Side-chain changes in a minibinder against a Leptospirillum metallo-hydrolase

A protein surface that mixes greasy and polar groups sets a binder two tasks at once. It has to cover the hydrophobic side chains, and it has to offer new partners to any polar groups that it cuts off from water. The largely helical site considered here, on an MBL fold metallo-hydrolase from Leptospirillum, posed this problem, with phenylalanine, valine, leucine and methionine lying among serine, histidine and glutamate.

Target sequence: MAVEVLHEEKDHTFFWLGKDESGLEEGVQANQYLIVDGGQGLLIDPGGFGVFSRVLVNLSHHIDPQSIRDIFLCHQDPDVGGSLASWFEMTPACVHVSELWIRFLLHYGVNDVHRFRGIPDGGGSLTFPSGRKVDFIPAHFLHSPGNFHLFDHSSGILFTGDIGAAVYPKGQTPTFVTNFEEHVRYMEGFHGRYIPTNQVIQAWLARVRKLPVRMIVPQHGSIFREESVGKFFEWIGGIRCGLETMNL

Starting binder, 68 residues: MRRLIARFRRNGSKFGMVLAQLGQFLADNPDLSRADRRILARLARALARNHGPTDNPDHQEFLRAIAQ

Co-folded model of the target and the binder:
Amino acid sequence: MAVEVLHEEKDHTFFWLGKDESGLEEGVQANQYLIVDGGQGLLIDPGGFGVFSRVLVNLSHHIDPQSIRDIFLCHQDPDVGGSLASWFEMTPACVHVSELWIRFLLHYGVNDVHRFRGIPDGGGSLTFPSGRKVDFIPAHFLHSPGNFHLFDHSSGILFTGDIGAAVYPKGQTPTFVTNFEEHVRYMEGFHGRYIPTNQVIQAWLARVRKLPVRMIVPQHGSIFREESVGKFFEWIGGIRCGLETMNL
Amino acid sequence: MRRLIARFRRNGSKFGMVLAQLGQFLADNPDLSRADRRILARLARALARNHGPTDNPDHQEFLRAIAQ
């Protein structure tokens, strides 16, 4: 089971919990992430029902699930939150998600609304007991109408959910982007179809360009670091997408 | 393990659902490392503590299967 440390400092570690390259033969590959700060866990986009056990075992090498106090969902899709009922059994966590989706997420059989913390459209934050914090950055219509990204100030890592997603040929899932220009072809289809207009990208860029982003970690595909971060912002800012390309 | 998974699924509880997921994971990954197997055993024991006595025959059978 592959787990990688993307950032480590005293009492603050950002983990990638490994790709499920073989777990969902017909489903989309997804990444899960974990921040451990002072022994307290924040689980980021824990995934669908089929990946629950792998994610739980992988993270349990590094933290007791009972110390996972928070779960972040970038939006409502089943490959993000489809395992919430199982996570509620294994953790005491509260779930941070757009307030738009709480009543829909209860349909996963999770009846305790008190375990949810609705994020208002303007954003929010989570401060660890250490004083370190993450921000919930508005990313609405990228692609979900109630969508947030997560910025970890300590690491400079921006979790972008579906933004930055890549769909590879079977068996080709590199951890890091190594040739950005070649990587574009694996991203074009998703970003062109799932984002409604370039206007929403520009609104998001205005927010994230203010942040000292060192690394971009998407829910699907490969991680952007070093020069690939700036190349990604430039590329996505220039795409035509959604209504701009569809003949409706 | 298949019969045990089926019994957990028929239980209908959230406890049964999680044990079935862990059992299915073990069945799907016969080459799990010893470290991963110790994690599974710890998780199964932790889950049982939340739901009562650890002398449940299905739970004990599950723990024995992990140890093999």

Every structure and binding verdict here came from a computed prediction, not a measurement.

The starting binder met the target with its second and third helices. Helix 2 presented Lys14, Met17, Val18, Gln21 and Phe25 to a surface including target Phe49, Phe52, Ser53, Ser86 and Glu89. Helix 3, from Asp36 to His51, ran from target Val57 and His61 across to Met90 and Glu89. Each mutant was made from, and compared with, the best design so far, called the template.

1. With R42M, the complex was predicted to be about as stable as before. Binder Arg42, on helix 3, had made a hydrogen bond to the backbone of target Ser60, whereas methionine only grazed that residue. The bond therefore seemed to be worth little, perhaps because water could replace it. The starting design remained the template.

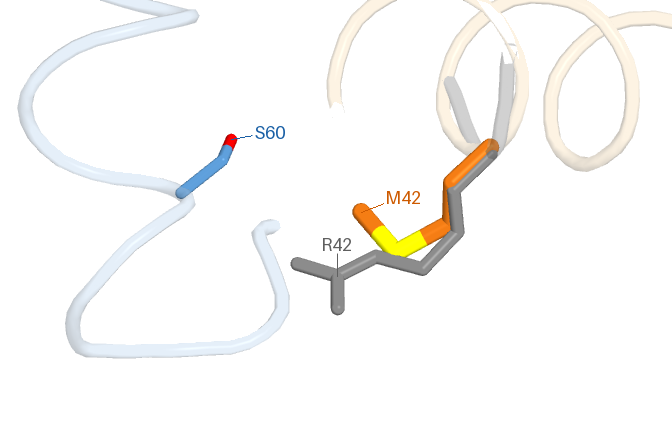
R42M beside target Ser60, with the old side chain in gray, the new one in orange and the target residue in blue. Dashes in these pictures mark polar contacts in a single prediction; the text follows the consensus of the predictions, so the two can differ.

2. R42P with H51F left a far weaker predicted binder. In the template, these helix 3 residues had hydrogen-bonded to the backbone of target Ser60 and to target Glu89, respectively. The mutant could not be placed reliably, so its contacts were unknown. Proline lacks the amide hydrogen that a helix uses, and phenylalanine cannot replace histidine's hydrogen bond, so either change could have been responsible. Neither was kept.

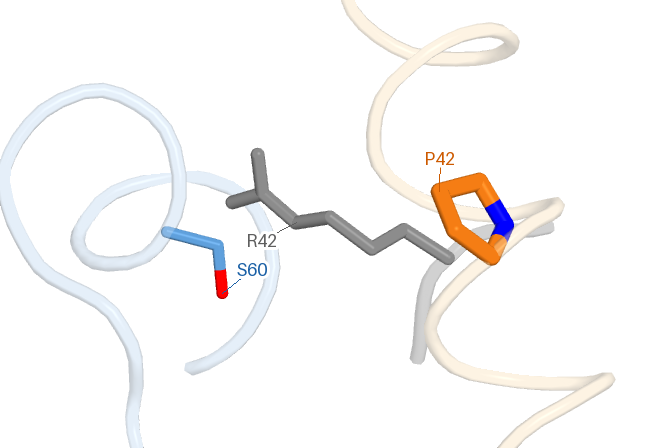
The R42P change, shown with target Ser60.

3. Computationally, the mutant carrying N50K bound more favorably than the template. Binder Asn50, late in helix 3, had only brushed target Gln66 and Glu89, while lysine donated a hydrogen bond to the Glu89 backbone. Its greater reach probably made this possible, and a positive charge may also have suited the neighborhood of a glutamate. This mutant became the template.

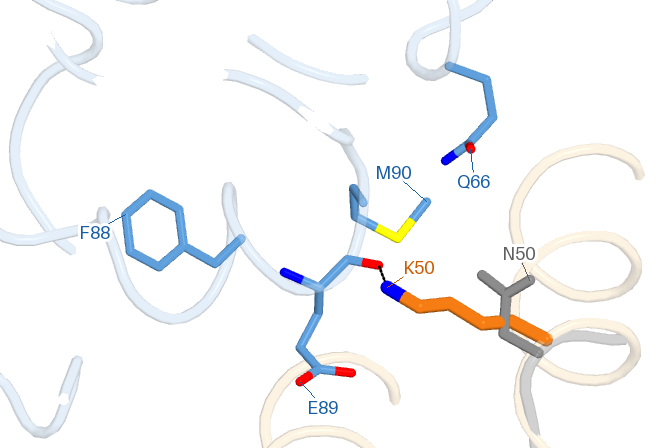
N50K, shown with target Gln66, Phe88, Glu89 and Met90.

4. Relative to the template, D36Y made a much poorer binder in the prediction. Binder Asp36, early in helix 3, had rested against target Val57 and hydrogen-bonded to target His61. Tyrosine still lay against both but made no such bond. A short, acidic side chain apparently suited this histidine better than a bulky ring did, and the change was dropped.

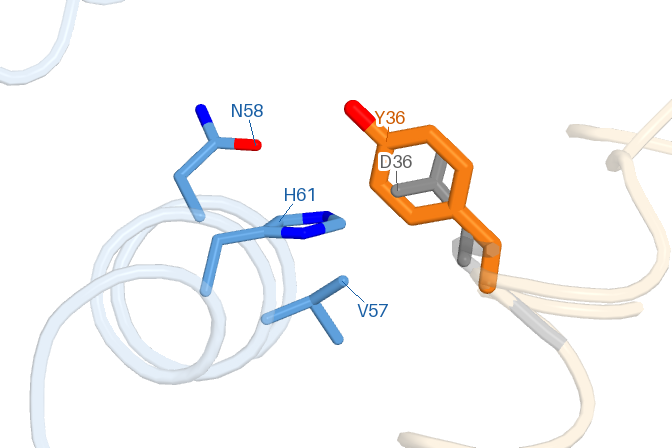
D36Y, shown with target Val57, Asn58 and His61.

5. Carrying Q21I and L22S, the binder was expected to attach far less firmly. On helix 2, binder Gln21 had lain against target Phe49 and Phe52 and hydrogen-bonded to Ser86 and the Phe49 backbone, while its own backbone bonded to target Ser53. Binder Leu22 had only skimmed target Ser53 and Leu56. No dependable arrangement emerged for the mutant. Losing the glutamine amide was a plausible cause, though the serine may have contributed. The template stayed as it was.

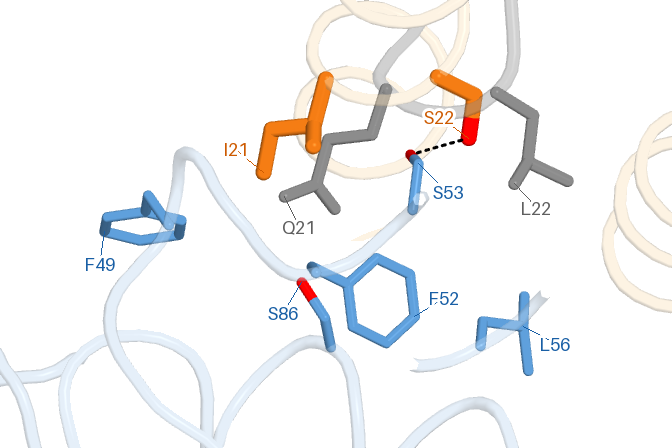
Q21I and L22S, shown with target Phe49, Phe52, Ser53, Leu56 and Ser86.

6. Once the binder acquired K50G and H51I, the modelled complex was far less stable. Binder Lys50 and His51 had both hydrogen-bonded to target Glu89, and neither replacement kept a lasting contact. A new contact between binder Asp28 and target Leu24 did not make up the difference. This end of helix 3 had probably lost its grip, and glycine may also have loosened the helix. Both changes were discarded.

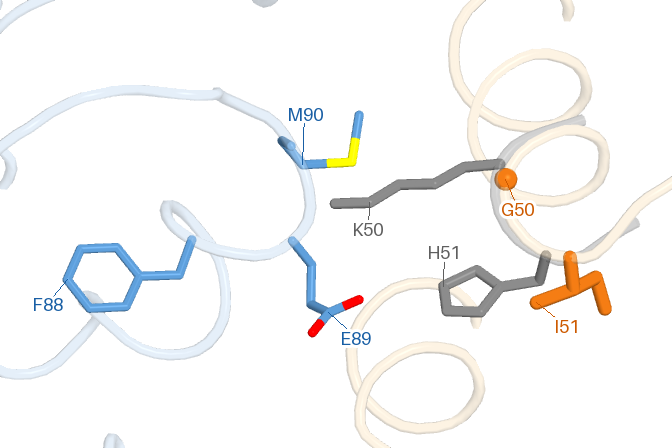
K50G and H51I, shown with target Phe88, Glu89 and Met90.

7. F25Q with L47Y left the binder much weaker by prediction. Binder Phe25, on helix 2, had covered target Ser53, Arg54 and Val57, while glutamine reached only Ser53, with a hydrogen bond. On helix 3, Tyr47 kept leucine's contact with target Met90 and bonded to target Glu89, but binder Lys50 and His51 lost their own bonds to that glutamate. The new hydrogen bonds seemed to have come at the expense of more useful interactions, and the template was retained.

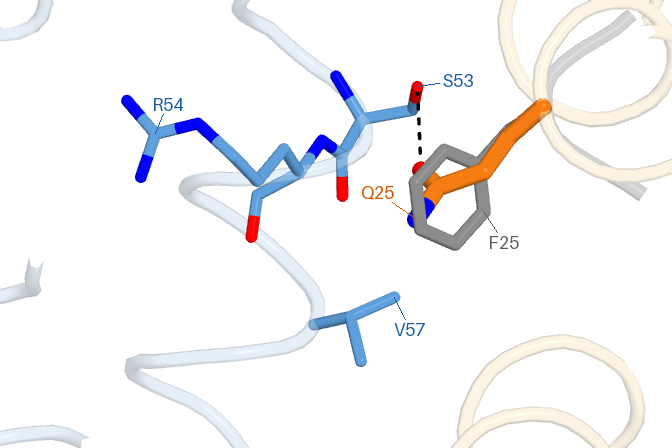
The F25Q change, shown with target Ser53, Arg54 and Val57.

8. In the computation, the mutant carrying L19A and L22F bound better than the template. Both changes lay on helix 2, where position 19 had no persistent target contact before or after. Phe22 settled against target Leu56 and Met90, whereas leucine had scarcely reached the target. Binder Leu43 also gained contact with target Val57, and binder Lys50 with target Glu89. The larger ring probably filled a hydrophobic gap, although its effect was not separated from that of L19A. Both changes entered the template.

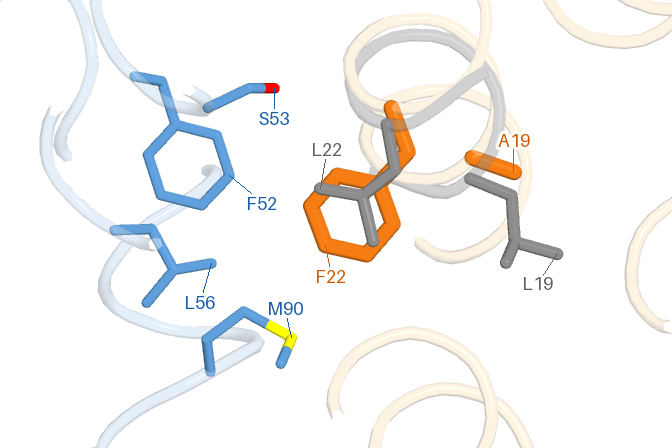
L22F and L19A, shown with target Phe52, Ser53, Leu56 and Met90.

9. Compared with the template, K14M with K50F made a far poorer predicted binder. On helix 2, Met14 still touched target Glu89 but lacked lysine's hydrogen bond to the backbone of target Gly109. Binder Phe50 spread over target Gln66, Glu89 and Met90, where Lys50 had leaned on Glu89. The broader contact did not rescue the mutant, possibly because both changes removed positive charge from beside the glutamate. Neither was carried forward.

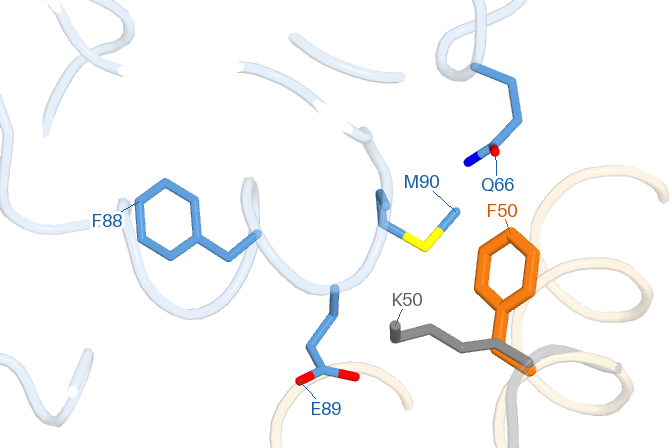
The K50F change, shown with target Gln66, Phe88, Glu89 and Met90.

10. With F25Q and N29V, the binder was predicted to hold the target much less firmly. Gln25 again bonded to target Ser53, giving up the ring's contacts with target Met1 and Arg54. Binder position 29, in a loop, made only glancing contact as either residue. Binder Met17 also lost target Phe49, and binder Leu43 lost target Val57. A second large drop involving F25Q suggested that the ring mattered, though the change was never tested alone. The template stood.

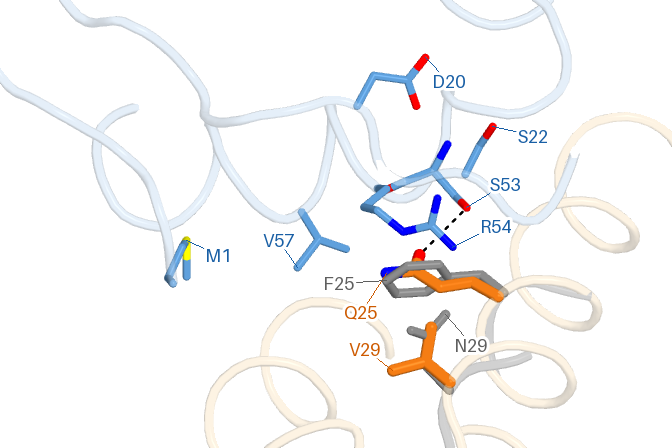
F25Q and N29V, shown with target residues including Met1, Ser53, Arg54 and Val57.

11. When the binder acquired R3E and P53K, the complex was computed to be more stable. Binder position 3 lay in helix 1 and binder position 53 in a loop, and neither engaged the target consistently before or after. The contacts did not explain the gain. An effect on the binder's own fold or charge distribution was possible, and both changes were carried into the template.

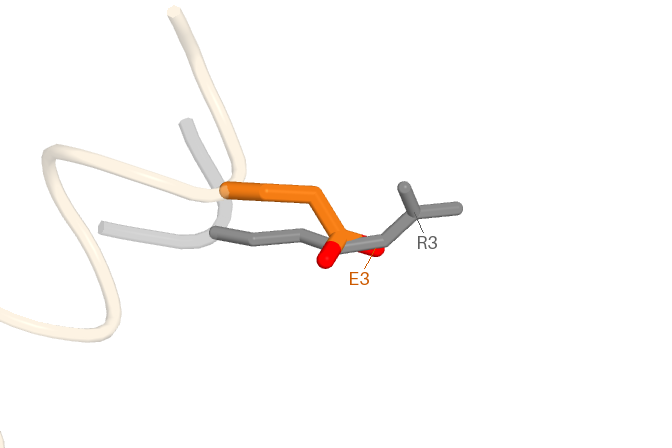
The R3E change, with no target residue near enough to be drawn.

12. Q21L with L43Q left a far weaker binder in the model. Leu21 preserved the contacts with target Phe49 and Phe52 and the backbone bond to Ser53, but lost the side-chain bonds to Ser86 and the Phe49 backbone. On helix 3, Gln43 stayed against target Leu56, Pro65 and Met90 but no longer reached Val57, and neighboring contacts shifted both ways. Covering polar groups with leucine may have been costly, as may placing an amide in a greasy patch. Neither change was kept.

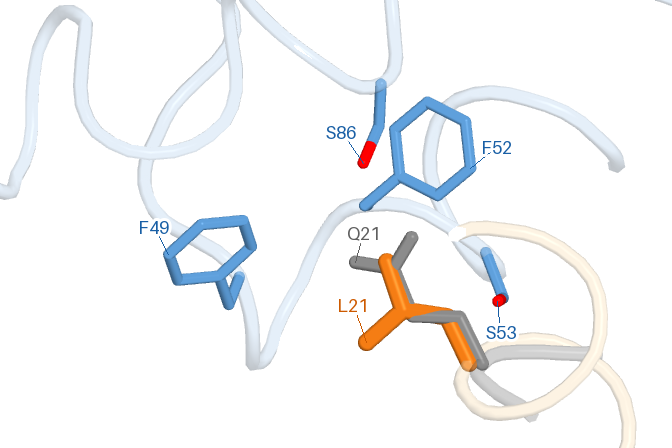
The Q21L change, shown with target Phe49, Phe52, Ser53 and Ser86.

13. Computationally, the mutant carrying R42K and H51D bound less favorably than the template. The hydrogen bonds to target Ser60 and Glu89 disappeared, and neither new residue stayed in touch with the target. Since R42M had earlier shed the Ser60 bond without evident cost, H51D was the likelier cause, perhaps because it also put a negative charge near the glutamate. The template was unchanged.

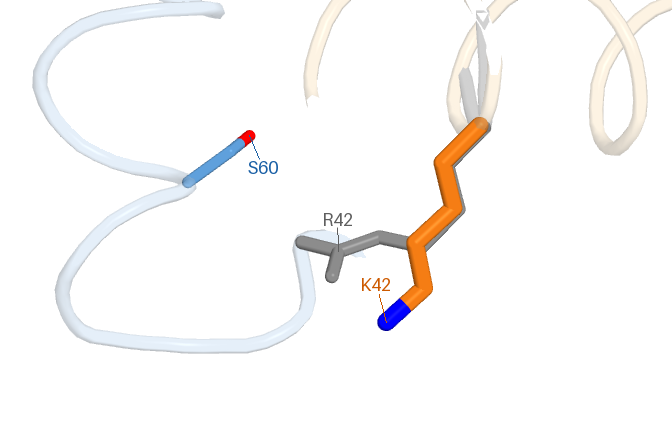
The R42K change, shown with target Ser60.

14. Relative to the template, L40F with L47I gave a much poorer predicted binder. On helix 3, Phe40 pressed against target Ser53 and Val57, where leucine had just grazed Val57, and Ile47 kept the contact with target Met90. On helix 2, however, binder Met17, Val18 and Phe25 lost target Phe49, Met90 and Val57, respectively. Extra bulk or altered branching on one helix may have unseated its neighbor. Both changes were set aside.

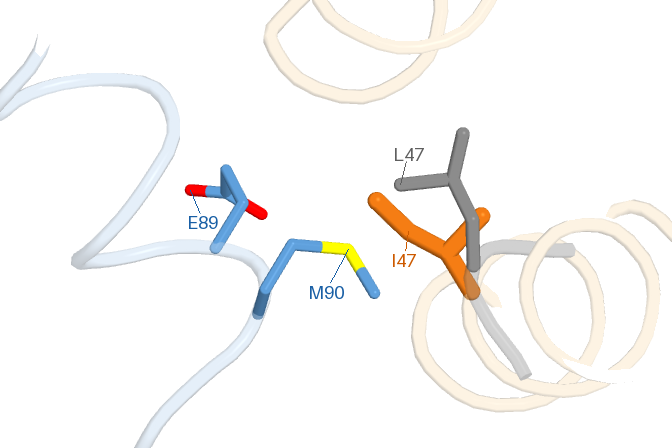
The L47I change, shown with target Glu89 and Met90.

15. Carrying A35D, the binder was expected to attach with about equal firmness. Binder position 35, early in helix 3, only brushed target His61 as either alanine or aspartate. It probably lay too far toward the rim for the new charge to matter, and the template kept its alanine.

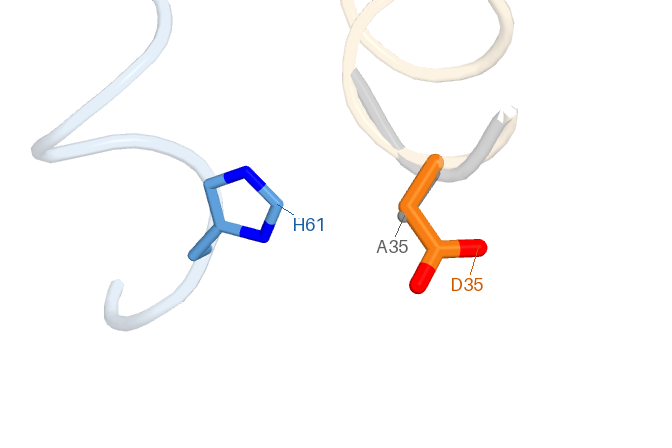
A35D, shown with target His61.

16. With F25Y and D36H, the complex was predicted to be far less stable. Binder Tyr25 still covered target Ser53, Arg54 and Val57 but lost target Met1. Binder His36 lay against target Val57 and His61 and retained a hydrogen bond to His61. Such modest differences did not readily explain so large a drop. Taken with D36Y, the result hinted that aspartate's charge or small size mattered beyond its hydrogen bond, although the new hydroxyl at position 25 could also have been at fault. The template was retained.

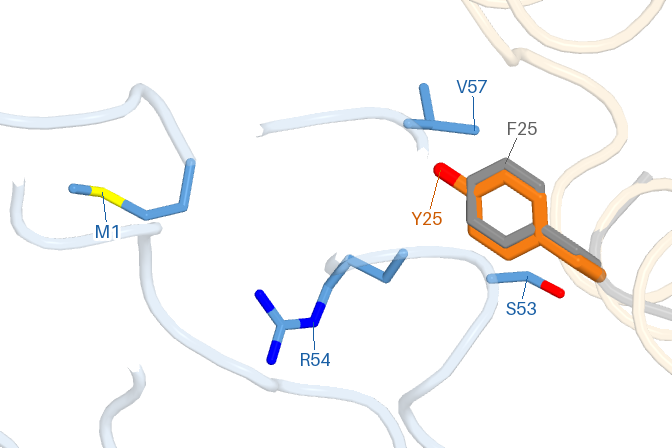
The F25Y change, shown with target Met1, Ser53, Arg54 and Val57.

17. I39A with L43S left a roughly equally good binder, by prediction. On helix 3, Ile39 had sat against target Val57, Ser60 and His61, and Leu43 against target Leu56, Val57, Pro65 and Met90. Their small replacements hardly reached the surface. Meanwhile, binder Val18 and Phe22 gained contact with target Phe52, and binder Leu40 with target Val57, which may have compensated. With no clear gain, the template stayed.

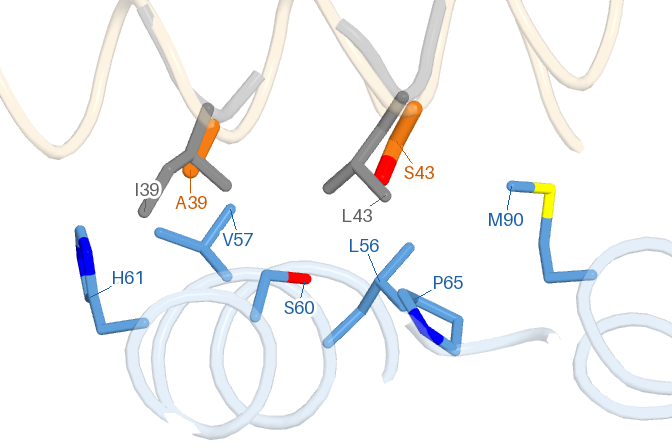
L43S and I39A, shown with target Leu56, Val57, Ser60, His61, Pro65 and Met90.

The best design overall was mutant 11, which carried R3E, L19A, L22F, N50K and P53K. It was predicted to bind far better than the start, and its interface was modelled with confidence.

Final sequence: MRELIARFRRNGSKFGMVAAQFGQFLADNPDLSRADRRILARLARALARKHGKTDNPDHQEFLRAIAQ

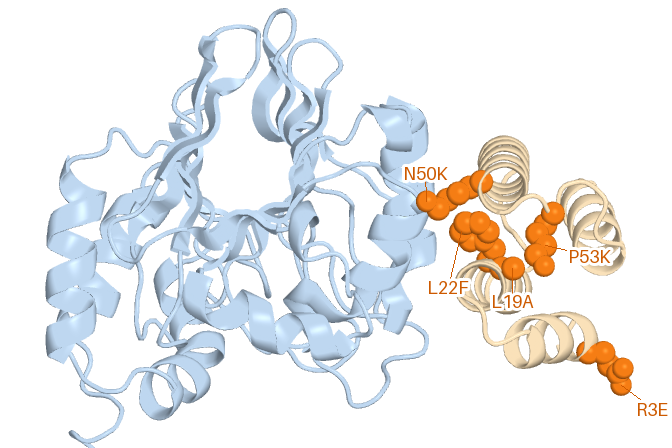
The whole final complex, with the target in pale blue, the binder in pale orange and the side chains that differ from the start as orange spheres.

For this target, the predictions favored hydrophobic cover combined with well-placed polar partners. On binder helix 2, that meant phenylalanine at position 22 against target Leu56 and Met90, phenylalanine at 25 over target Ser53, Arg54 and Val57, and glutamine at 21 bonding to target Ser86 and the Phe49 backbone. Binder Met17 and Val18 added further cover but were never varied. Around target Glu89, the predictions favored basic or hydrogen-bonding side chains, namely binder Lys14, Lys50 and His51, with binder Leu47 against the adjacent target Met90. Beside target His61, they favored the small, acidic Asp36. Of these preferences, only those at positions 36 and 50 were supported by single changes, and the rest were inferred from pairs.

Binder positions 35, 39, 42 and 43 tolerated some substitutions, even where contacts were lost. The changes to avoid, on these predictions, were those that removed the polar partners of target Glu89, made binder position 21 aliphatic or 25 more polar, or put a ring at 36. Proline within helix 3 and reshaping positions 40 and 47 also looked risky. A new contact seemed to offer little when it displaced those around it.